The starting design was a 64-residue minibinder whose two helices lay against an N-acetyltransferase domain-containing protein. All structures here were computed, and every verdict on binding is a prediction drawn from a modelled interface, not a measurement.

Target sequence: MLPTYDAVMVPPSTARLRFRQMTEDDLDVMADLLGDPRVMEFYPSPKTREAARAWIEWNEANYAAHGYGLWIVEDHNNTFIGDCGLTWQQVCGRRELEVGYHVRTELQGRGLATEAAAACRDHARSIGVEHLVAIIHPENVRSQRVAVKIGLSLEAEDSTGGMRRLVYGGNL

Starting binder sequence: MEDLSEEEKEKLAKKIRKIFAEVVAVIHTLESLGSKDKKIEKAIKKLEEIAFFLEDIQNDYYRR

This is the structural model for those sequences.
Amino acid sequence: MLPTYDAVMVPPSTARLRFRQMTEDDLDVMADLLGDPRVMEFYPSPKTREAARAWIEWNEANYAAHGYGLWIVEDHNNTFIGDCGLTWQQVCGRRELEVGYHVRTELQGRGLATEAAAACRDHARSIGVEHLVAIIHPENVRSQRVAVKIGLSLEAEDSTGGMRRLVYGGNL
Amino acid sequence: MEDLSEEEKEKLAKKIRKIFAEVVAVIHTLESLGSKDKKIEKAIKKLEEIAFFLEDIQNDYYRR
């Protein structure tokens, strides 16, 4: 169900985090995040600055189409943490809404991805989403732990394109 | 797509994103009419299917 184009909804702030839409003004921080090989360990390669710009444009299109996408995550002092949000993905022959999260390397290990992902899960529930997934590389134990902590469980494996991916999921 | 360079894949993904955005804009325009006409409802549903197909292609690039 597509929202009205006049509505701007982001997940409510949490104890440590706030959400906002990405814009071109975020290119420097997003290029640093997505260009960091430690953040992007389970992607084919870190993203170039131009690919980071495309990522922002991709999410601007998601906001326009759905009212959601990946959002900028900041702390309450406006310190950039990473991104987190909701995107549609084709997996196991079905369209599923995925929660995705990336946190700056220096800030990992503090429960911030879990806090952000839980807020996005609750936001998805509040707008009527019935099922949520996280699609995760089998060796990405940290991301798998986040999925479990927000109440998702391993439901399937997807081998599309020769890359095995774990599909954690849950009803909302 | 495996024969394409990363630059060529990115350019294709950008084209798909633009087409997706145009299809979504048409859906929103039709929805704004508030019509209960079954032909308009069917057209919206078909456009949504096309939008989902385009979205799947572009999102596969960003998440792989």
């Amino acid at each position: 169900m597509l929202p009205t184009y006049d509505a701007v909804m982001v997940p409510p702030s949490t104890a440590r985090l706030r959400f906002r839409q990405m814009t071109e003004d975020d290119l420097d921080v997003m290029a640093d995040l997505l260009g960091d090989p430690r953040v992007m360990e389970f992607y084919p390669s870190p993203k170039t600055r131009e690919a980071a710009r495309a990522w922002i444009e991709w999410n601007e299109a998601n906001y326009a189409a759905h009212g959601y996408g990946l959002w900028i995550v900041e702390d309450h002092n406006n310190t950039f943490i990473g991104d987190c949000g909701l995107t549609w993905q084709q997996v196991c022959g079905r369209r599923e809404l995925e929660v995705g999260y990336h946190v700056r390397t220096e800030l990992q290990g503090r429960g911030l991805a879990t806090e952000a992902a839980a807020a996005c899960r609750d936001h998805a529930r509040s707008i009527g989403v019935e099922h949520l997934v996280a699609i995760i590389h089998p060796e990405n134990v940290r991301s798998q732990r986040v999925a479990v902590k927000i109440g998702l469980s391993l439901e399937a494996e997807d081998s599309t394109g020769g890359m095995r991916r774990l599909v954690y999921g849950g009803n909302l | 797509m495996e024969d394409l360079s990363e630059e060529e894949k990115e350019k294709l993904a950008k084209k798909i994103r633009k087409i997706f955005a145009e299809v979504v804009a048409v859906i929103h325009t039709l929805e704004s009419l508030g019509s209960k006409d079954k032909k308009i409802e069917k057209a919206i549903k078909k456009l949504e299917e096309i939008a989902f197909f385009l979205e799947d292609i572009q999102n596969d690039y960003y998440r792989r």

The binder's first helix ran along a target helix, with R17 forming a salt bridge to target E57, F20 and V24 resting on target A65, and E10 close to the like-charged target E50. On the second helix, Q58, N59, Y62 and R63 gathered around target W58. Binder E55 hydrogen-bonded to target H66, lay against W88 and, like binder D56, paired with target R95. Binder R63 reached target Y43, Q89 and E98. Each variant was compared with the baseline, the best design up to that point, and substitutions always refer to the binder.

The first variant, R17D with H28S, was predicted to bind more weakly and could not be placed reliably on the target. R17 had lain across target E57 and A61, and aspartate would turn its salt bridge into a repulsion. That seemed the likelier cause, since binder H28 had only grazed the target.

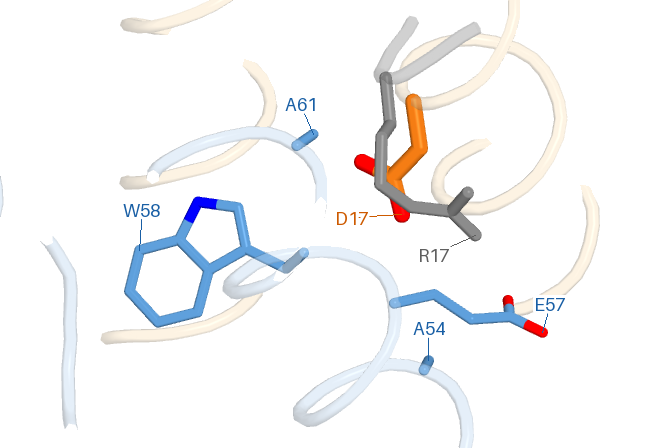
R17D near target A54, E57, W58 and A61, with the old side chain gray, the new one orange and target residues blue. The close-ups each come from a single predicted structure, whose polar contacts are dashed; a bond that most other predictions lack is treated as absent in the text.

F52I with Y62H left the modelled interaction about the same. Isoleucine stayed against target R95 but lost the backbone hydrogen bond that F52 had made there. Histidine kept the tyrosine's contacts with target A54 and W58, adding W55 and a backbone hydrogen bond to K47. Gains and losses may have cancelled, and the starting design remained the baseline.

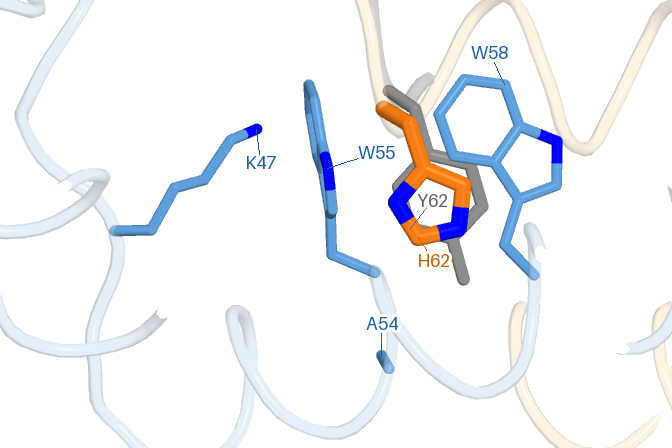
Y62H among target K47, A54, W55 and W58.

Pairing E10L with Y62H gave a large predicted gain, and both were carried forward. Leucine replaced a like-charge encounter with nonpolar contact against target E50, while histidine sat as it had in the previous variant. Binder R63 gained a hydrogen bond to target H102, and binder D56 lost its salt bridge. Since Y62H had brought no net benefit alongside F52I, relief of the repulsion was the more plausible source, though neither substitution was tested alone.

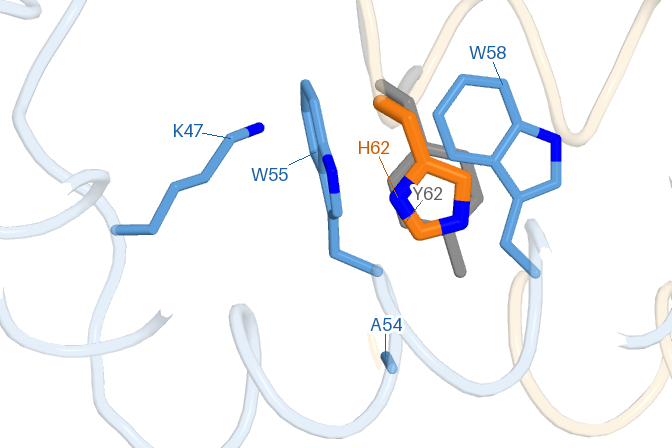
Y62H with target K47, A54, W55 and W58 around it.

With L10H, R17K, F52H and Q58F, the modelled interaction became much weaker, and no dependable binding mode emerged. Histidines made the contacts with target E50 and R95 more polar, lysine shortened the partner of target E57, and phenylalanine put a rigid ring beside target W58. Any of these could have contributed.

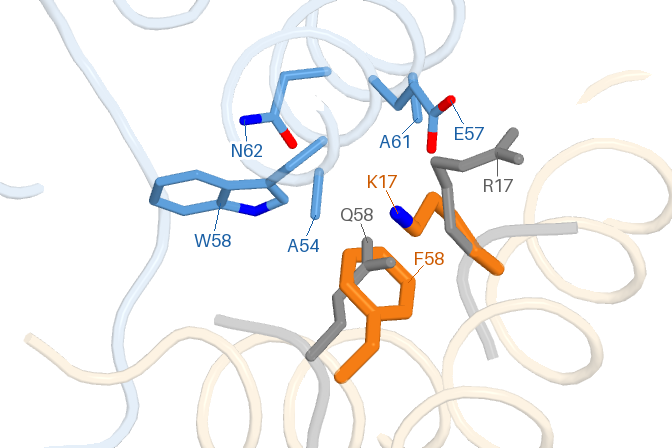
R17K and Q58F beside target A54, E57, W58, A61 and N62.

The combination of L10R, F52Y, N59S and H62Y produced a large predicted loss. Arginine touched target E50 without forming the salt bridge its charge might suggest, and both tyrosines kept their predecessors' contacts. Serine held the hydrogen bond to the backbone of target W88, but traded the asparagine's hydrogen bond and packing with target W58 for contact with Q89. These modest shifts did not explain the size of the loss.

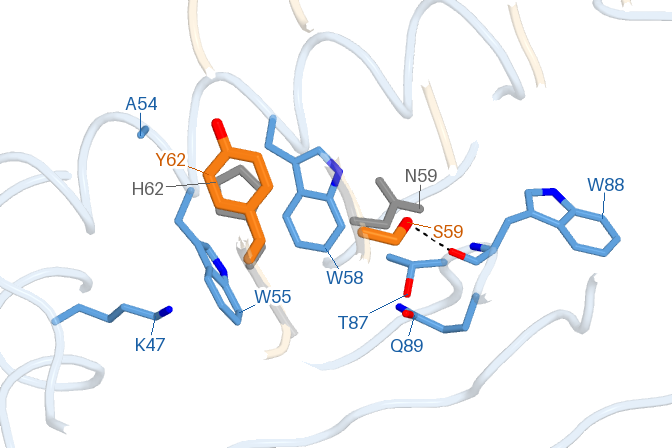
H62Y and N59S near target K47, A54, W55, W58, W88 and Q89.

A variant carrying V24F, H28F, E55Q and D56A was predicted to bind far more weakly, and its position was uncertain. The new rings may have crowded the region around target A64 and A65. Glutamine could still hydrogen-bond but lacked the charge for a salt bridge with target R95, while alanine shortened a side chain that had touched target Q90.

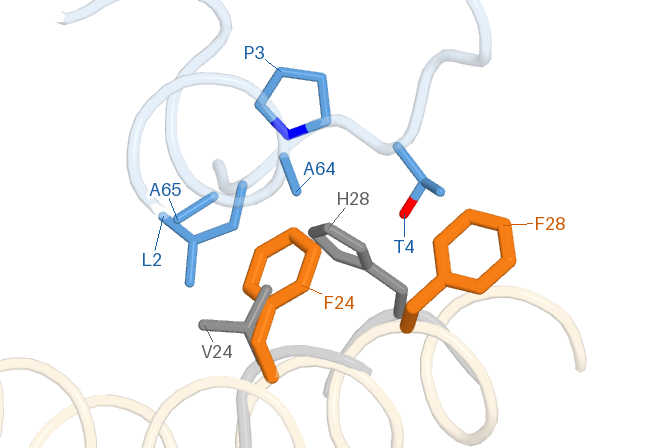
H28F and V24F, overlaid on the earlier design's pose, near target L2, P3, A64 and A65.

E55A with R63E also brought a large predicted loss, with no reliable placement. Alanine removed the carboxylate that had linked target H66 and R95. Glutamate at binder position 63 set a negative charge where arginine had paired with target E98. Both salt bridges were sacrificed together, so their costs could not be separated.

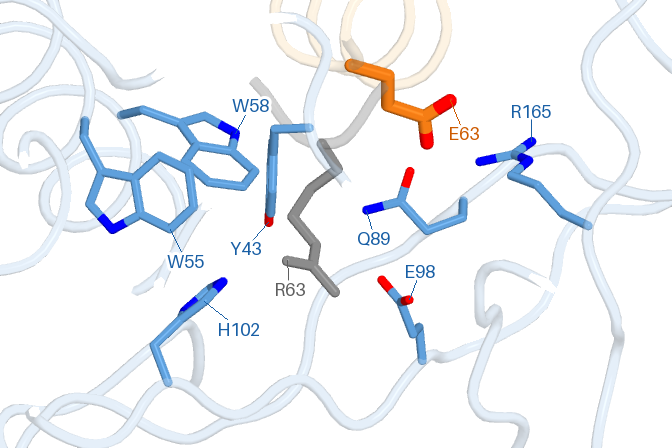
R63E, overlaid on the earlier design's pose, among target Y43, W58, Q89, E98 and H102.

The modelled interaction weakened with R17I, F20I, E55M and D56E. I17 lay against target A54, E57 and W58 but could form no salt bridge, and I20 lost target A65 and only brushed A61. M55 turned to target A61 and N62, leaving H66, W88 and R95. Binder E56 picked up a salt bridge with R95, but this and the new nonpolar contacts apparently fell short of what was lost.

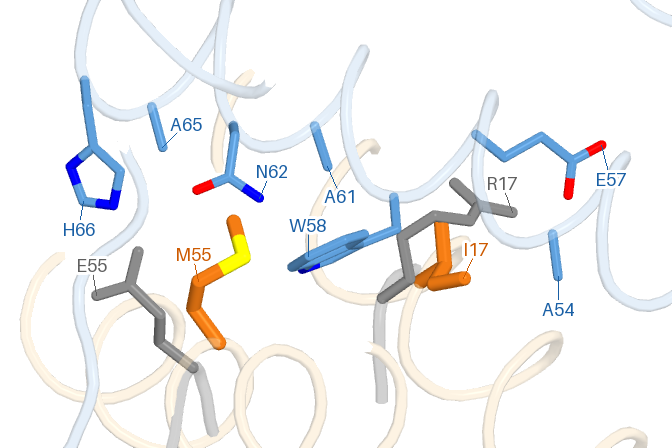
E55M and R17I along target A54, E57, W58, A61, N62 and H66.

Introducing E55W, N59V and H62D made predicted binding much weaker and left the binder's placement unresolved. Tryptophan put uncharged bulk opposite target R95, and valine had no side-chain group to hydrogen-bond with target W58 or the W88 backbone. Aspartate brought a charge to the nonpolar patch of target A54, W55 and W58, where shedding its water would probably be costly.

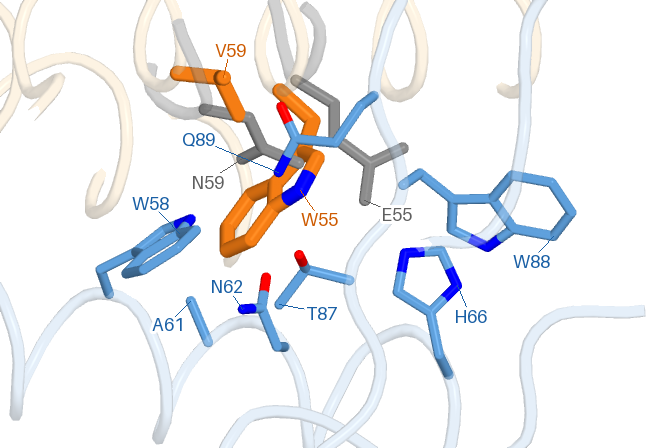
E55W and N59V, overlaid on the earlier design's pose, near target W58, N62, H66 and W88.

L10F, K14E, F20Y and E31S together led to a large predicted loss. The new rings actually extended their contacts, F10 to target A54 and Y20 to target A61, while binder position 31 stayed clear of the interface. However, E14 placed a negative charge near target E57, binder R17 slipped off target A61, and binder R63 lost target H102. Renewed repulsion along the acidic target helix was a reasonable suspect.

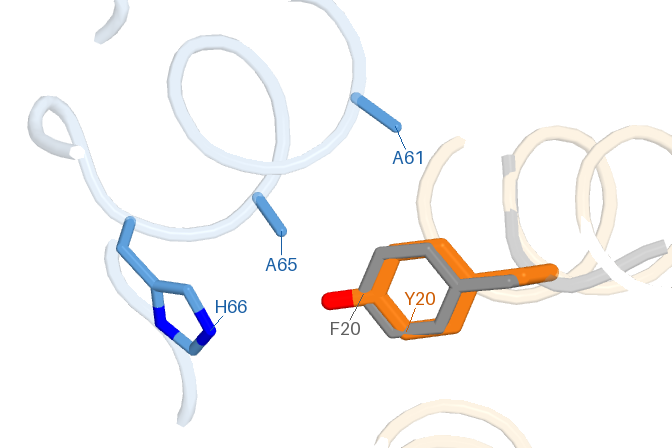
F20Y next to target A61, A65 and H66.

The pair L10I and R63Y was predicted to bind far more weakly. Isoleucine still touched target E50. Tyrosine lay against target Y43, W55, W58 and Q89, but gave up the arginine's hydrogen bonds and its salt bridge with E98, and binder N59 shifted its packing from target W58 to Q89. A bulky ring may have suited this partly polar site poorly, although isoleucine's lower helix propensity could also have mattered.

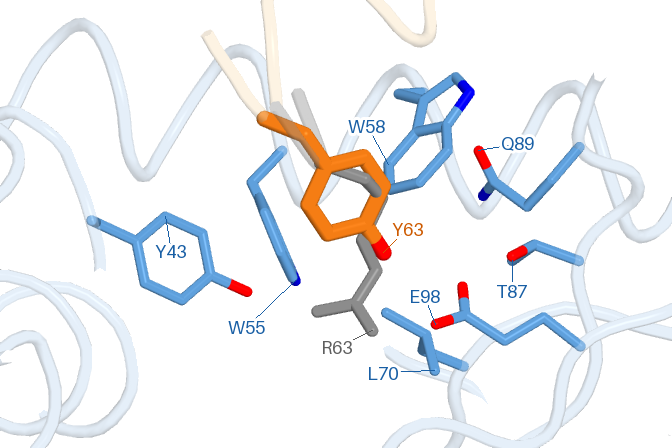
R63Y among target Y43, W55, W58, Q89 and E98.

A21L, F52I and N59S strengthened the modelled interaction, and this variant became the baseline. Leucine reached target A61, which alanine had not steadily touched, and isoleucine maintained contact with target R95. Serine let go of target W58 but preserved the hydrogen bond to the W88 backbone. Binder R63 also gained contact with target W55, and binder R64 with target T160. The added nonpolar contact at position 21 was a plausible contributor, but it was not isolated.

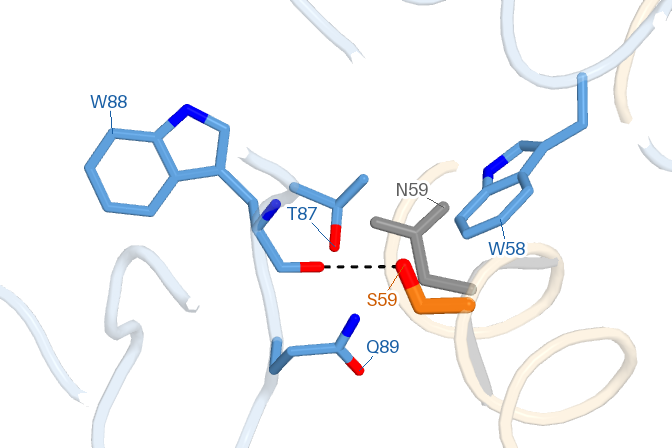
N59S beside target W58, T87, W88 and Q89.

Predicted binding fell with L21A, H28G, I52A and R64L. Position 21 lost target A61 again, and glycine, which tends to loosen helices, made no steady contact. A52 still touched target R95. L64 removed a like charge beside target R165 but lost T160. Neither that relief nor a restored salt bridge between binder D56 and target R95 was enough, perhaps because the smaller side chains buried less surface.

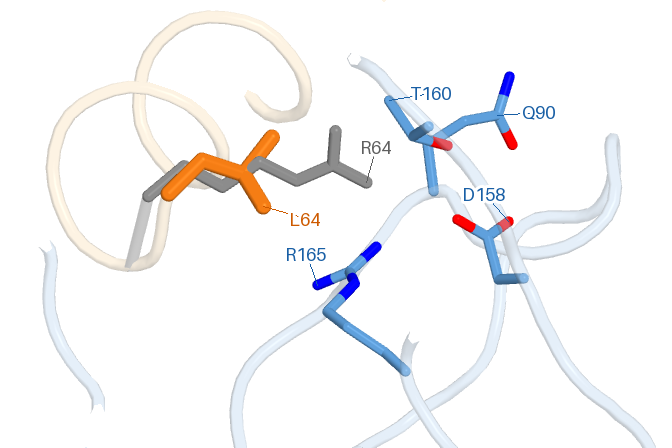
R64L near target Q90, D158, T160 and R165.

For L10E, L21M, I52M and E55P, the predicted loss was large and the model found no trustworthy arrangement. The methionines were fairly conservative replacements. Glutamate, however, returned a negative charge to the neighbourhood of target E50, and proline both removed the partner of target H66 and R95 and risked kinking the binder's second helix.

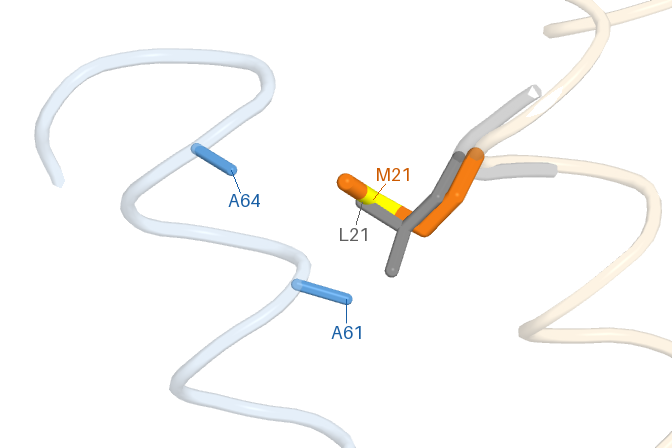
L21M, overlaid on the earlier design's pose, beside target A61 and A64.

I52M with E55R made the modelled interaction far weaker, again without a reliable placement. Both positions had faced target R95, and arginine would repel the residue that glutamate had attracted. The charge reversal was the more likely cause, since phenylalanine and isoleucine had both been accommodated at binder position 52.

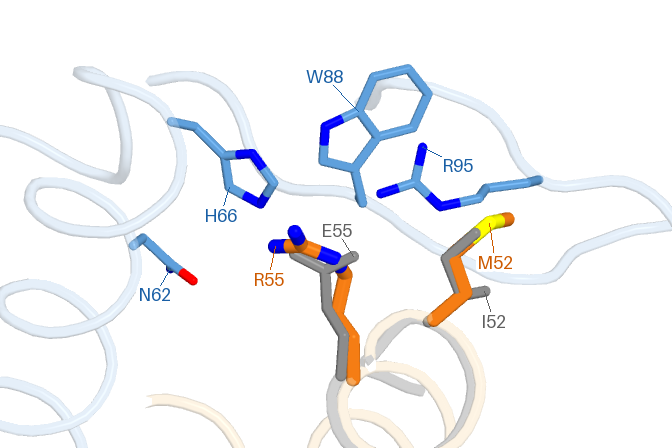
E55R and I52M, overlaid on the earlier design's pose, near target N62, H66, W88 and R95.

Combining H28N, H62F and R63T resulted in a large predicted loss and an uncertain binding mode. Binder H28 had been peripheral. Phenylalanine removed the polar ring atoms beside target K47 and W55, while threonine was too short and uncharged to reproduce the arginine's links to target Y43 and E98. With no dependable structure, the loss could not be assigned.

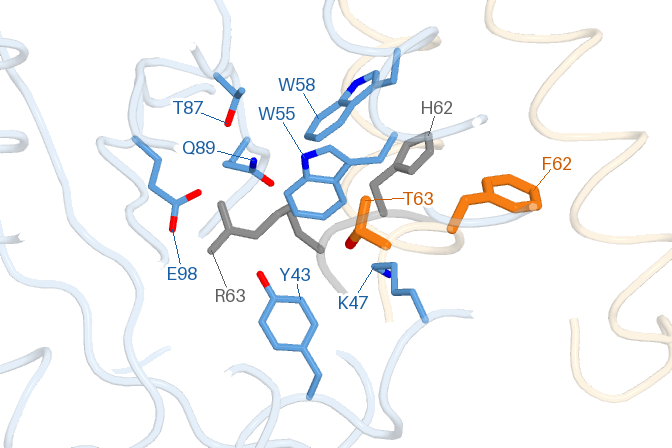
R63T and H62F, overlaid on the earlier design's pose, among target Y43, K47, W55, W58, Q89 and E98.

The variant with F20L and E55A was predicted to bind much more weakly and had no settled position. Leucine offered less surface than the ring that had covered target A61 and A65, and alanine again removed the links to target H66 and R95. Every variant that replaced binder E55 had fared worse, although each carried other substitutions too.

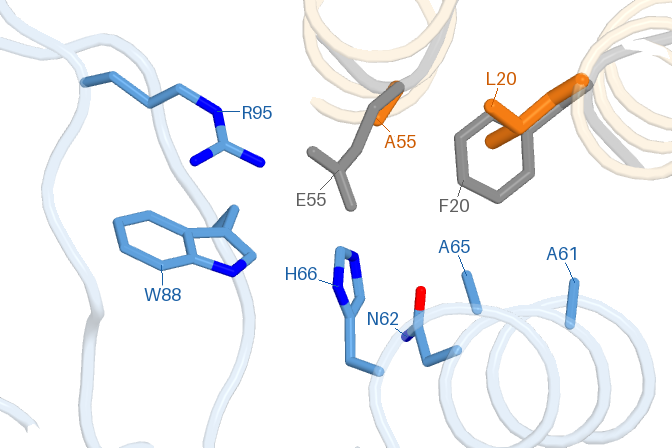
E55A and F20L, overlaid on the earlier design's pose, near target A61, A65, H66, W88 and R95.

A13M, F20W, Q58M and R63T yielded a predicted gain and were all carried forward. Tryptophan extended the ring's reach from target A61 and A65 to N62 and H66. M58 kept contact with target W58, using a less polar side chain well suited to an aromatic face, while M13 made no steady target contact. T63 gave up target Y43 and E98, but stayed against W55 and W58 and hydrogen-bonded to Q89. The E98 salt bridge was therefore dispensable in this setting, and R63T alone seemed unlikely to explain the earlier loss with H28N and H62F.

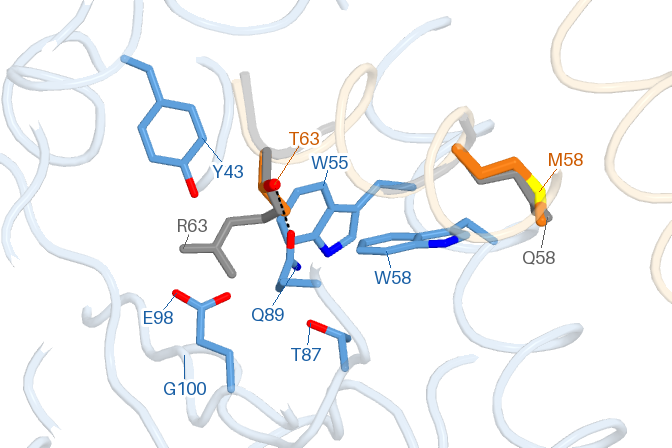
R63T and Q58M among target Y43, W55, W58, Q89 and E98.

With W20M and T63N, the modelled interaction got weaker. Methionine retained only target A61 from the tryptophan's broad footprint. Asparagine merely skimmed its surroundings, losing the close fit to target W55 and W58 and the hydrogen bond to Q89. Both sites loosened, and either could have accounted for the loss.

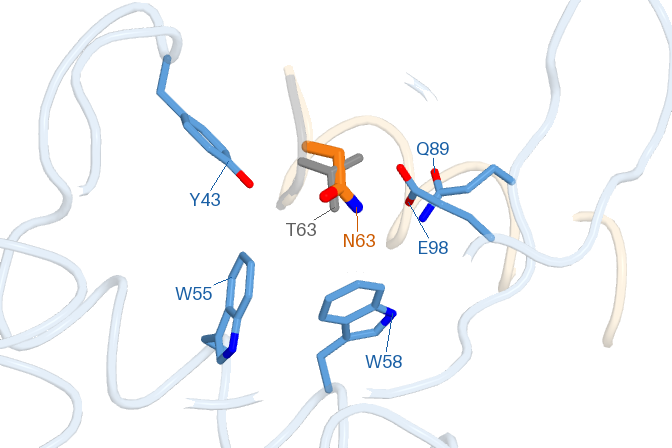
T63N near target Y43, W55, W58, Q89 and E98.

The best design overall carried E10L, A13M, F20W, A21L, F52I, Q58M, N59S, Y62H and R63T. It had a confidently modelled interface and was predicted to bind far more tightly than the starting design.

Final binder sequence: MEDLSEEEKLKLMKKIRKIWLEVVAVIHTLESLGSKDKKIEKAIKKLEEIAIFLEDIMSDYHTR

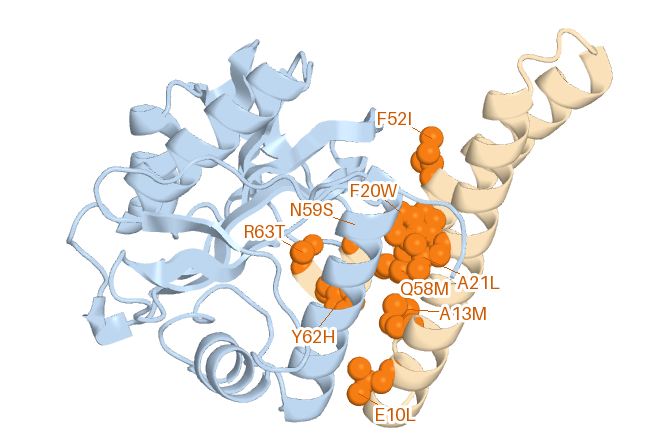
The whole final complex, with the target pale blue, the binder pale orange and side chains that differ from the start as orange spheres.

For this target, the predictions favor nonpolar cover along its exposed helix, held in place by a few polar anchors. On the binder's first helix, that means leucine at position 10 against target E50 and A51, arginine at 17 paired with target E57, a broad aromatic ring at 20 over target A61 to H66, and aliphatic side chains at 21 and 24 against target A61 and A65. On the second helix, glutamate at 55 has the most consistent support, linking target H66, W88 and R95. The predictions also favor a hydrophobic side chain at 52 against target R95, a small hydrogen-bonding one at 59 for the target W88 backbone, and methionine at 58, histidine at 62 and threonine at 63 around target W58.

They disfavor acidic side chains facing target E50, E57 or E98, positive charge facing target R95, smaller side chains at binder position 20, and any replacement tried for binder E55. Extra contact alone did not ensure a predicted gain, particularly where it displaced a polar anchor. Because substitutions always came in groups, these preferences are inferences from combinations, and they are firmest where several variants agreed.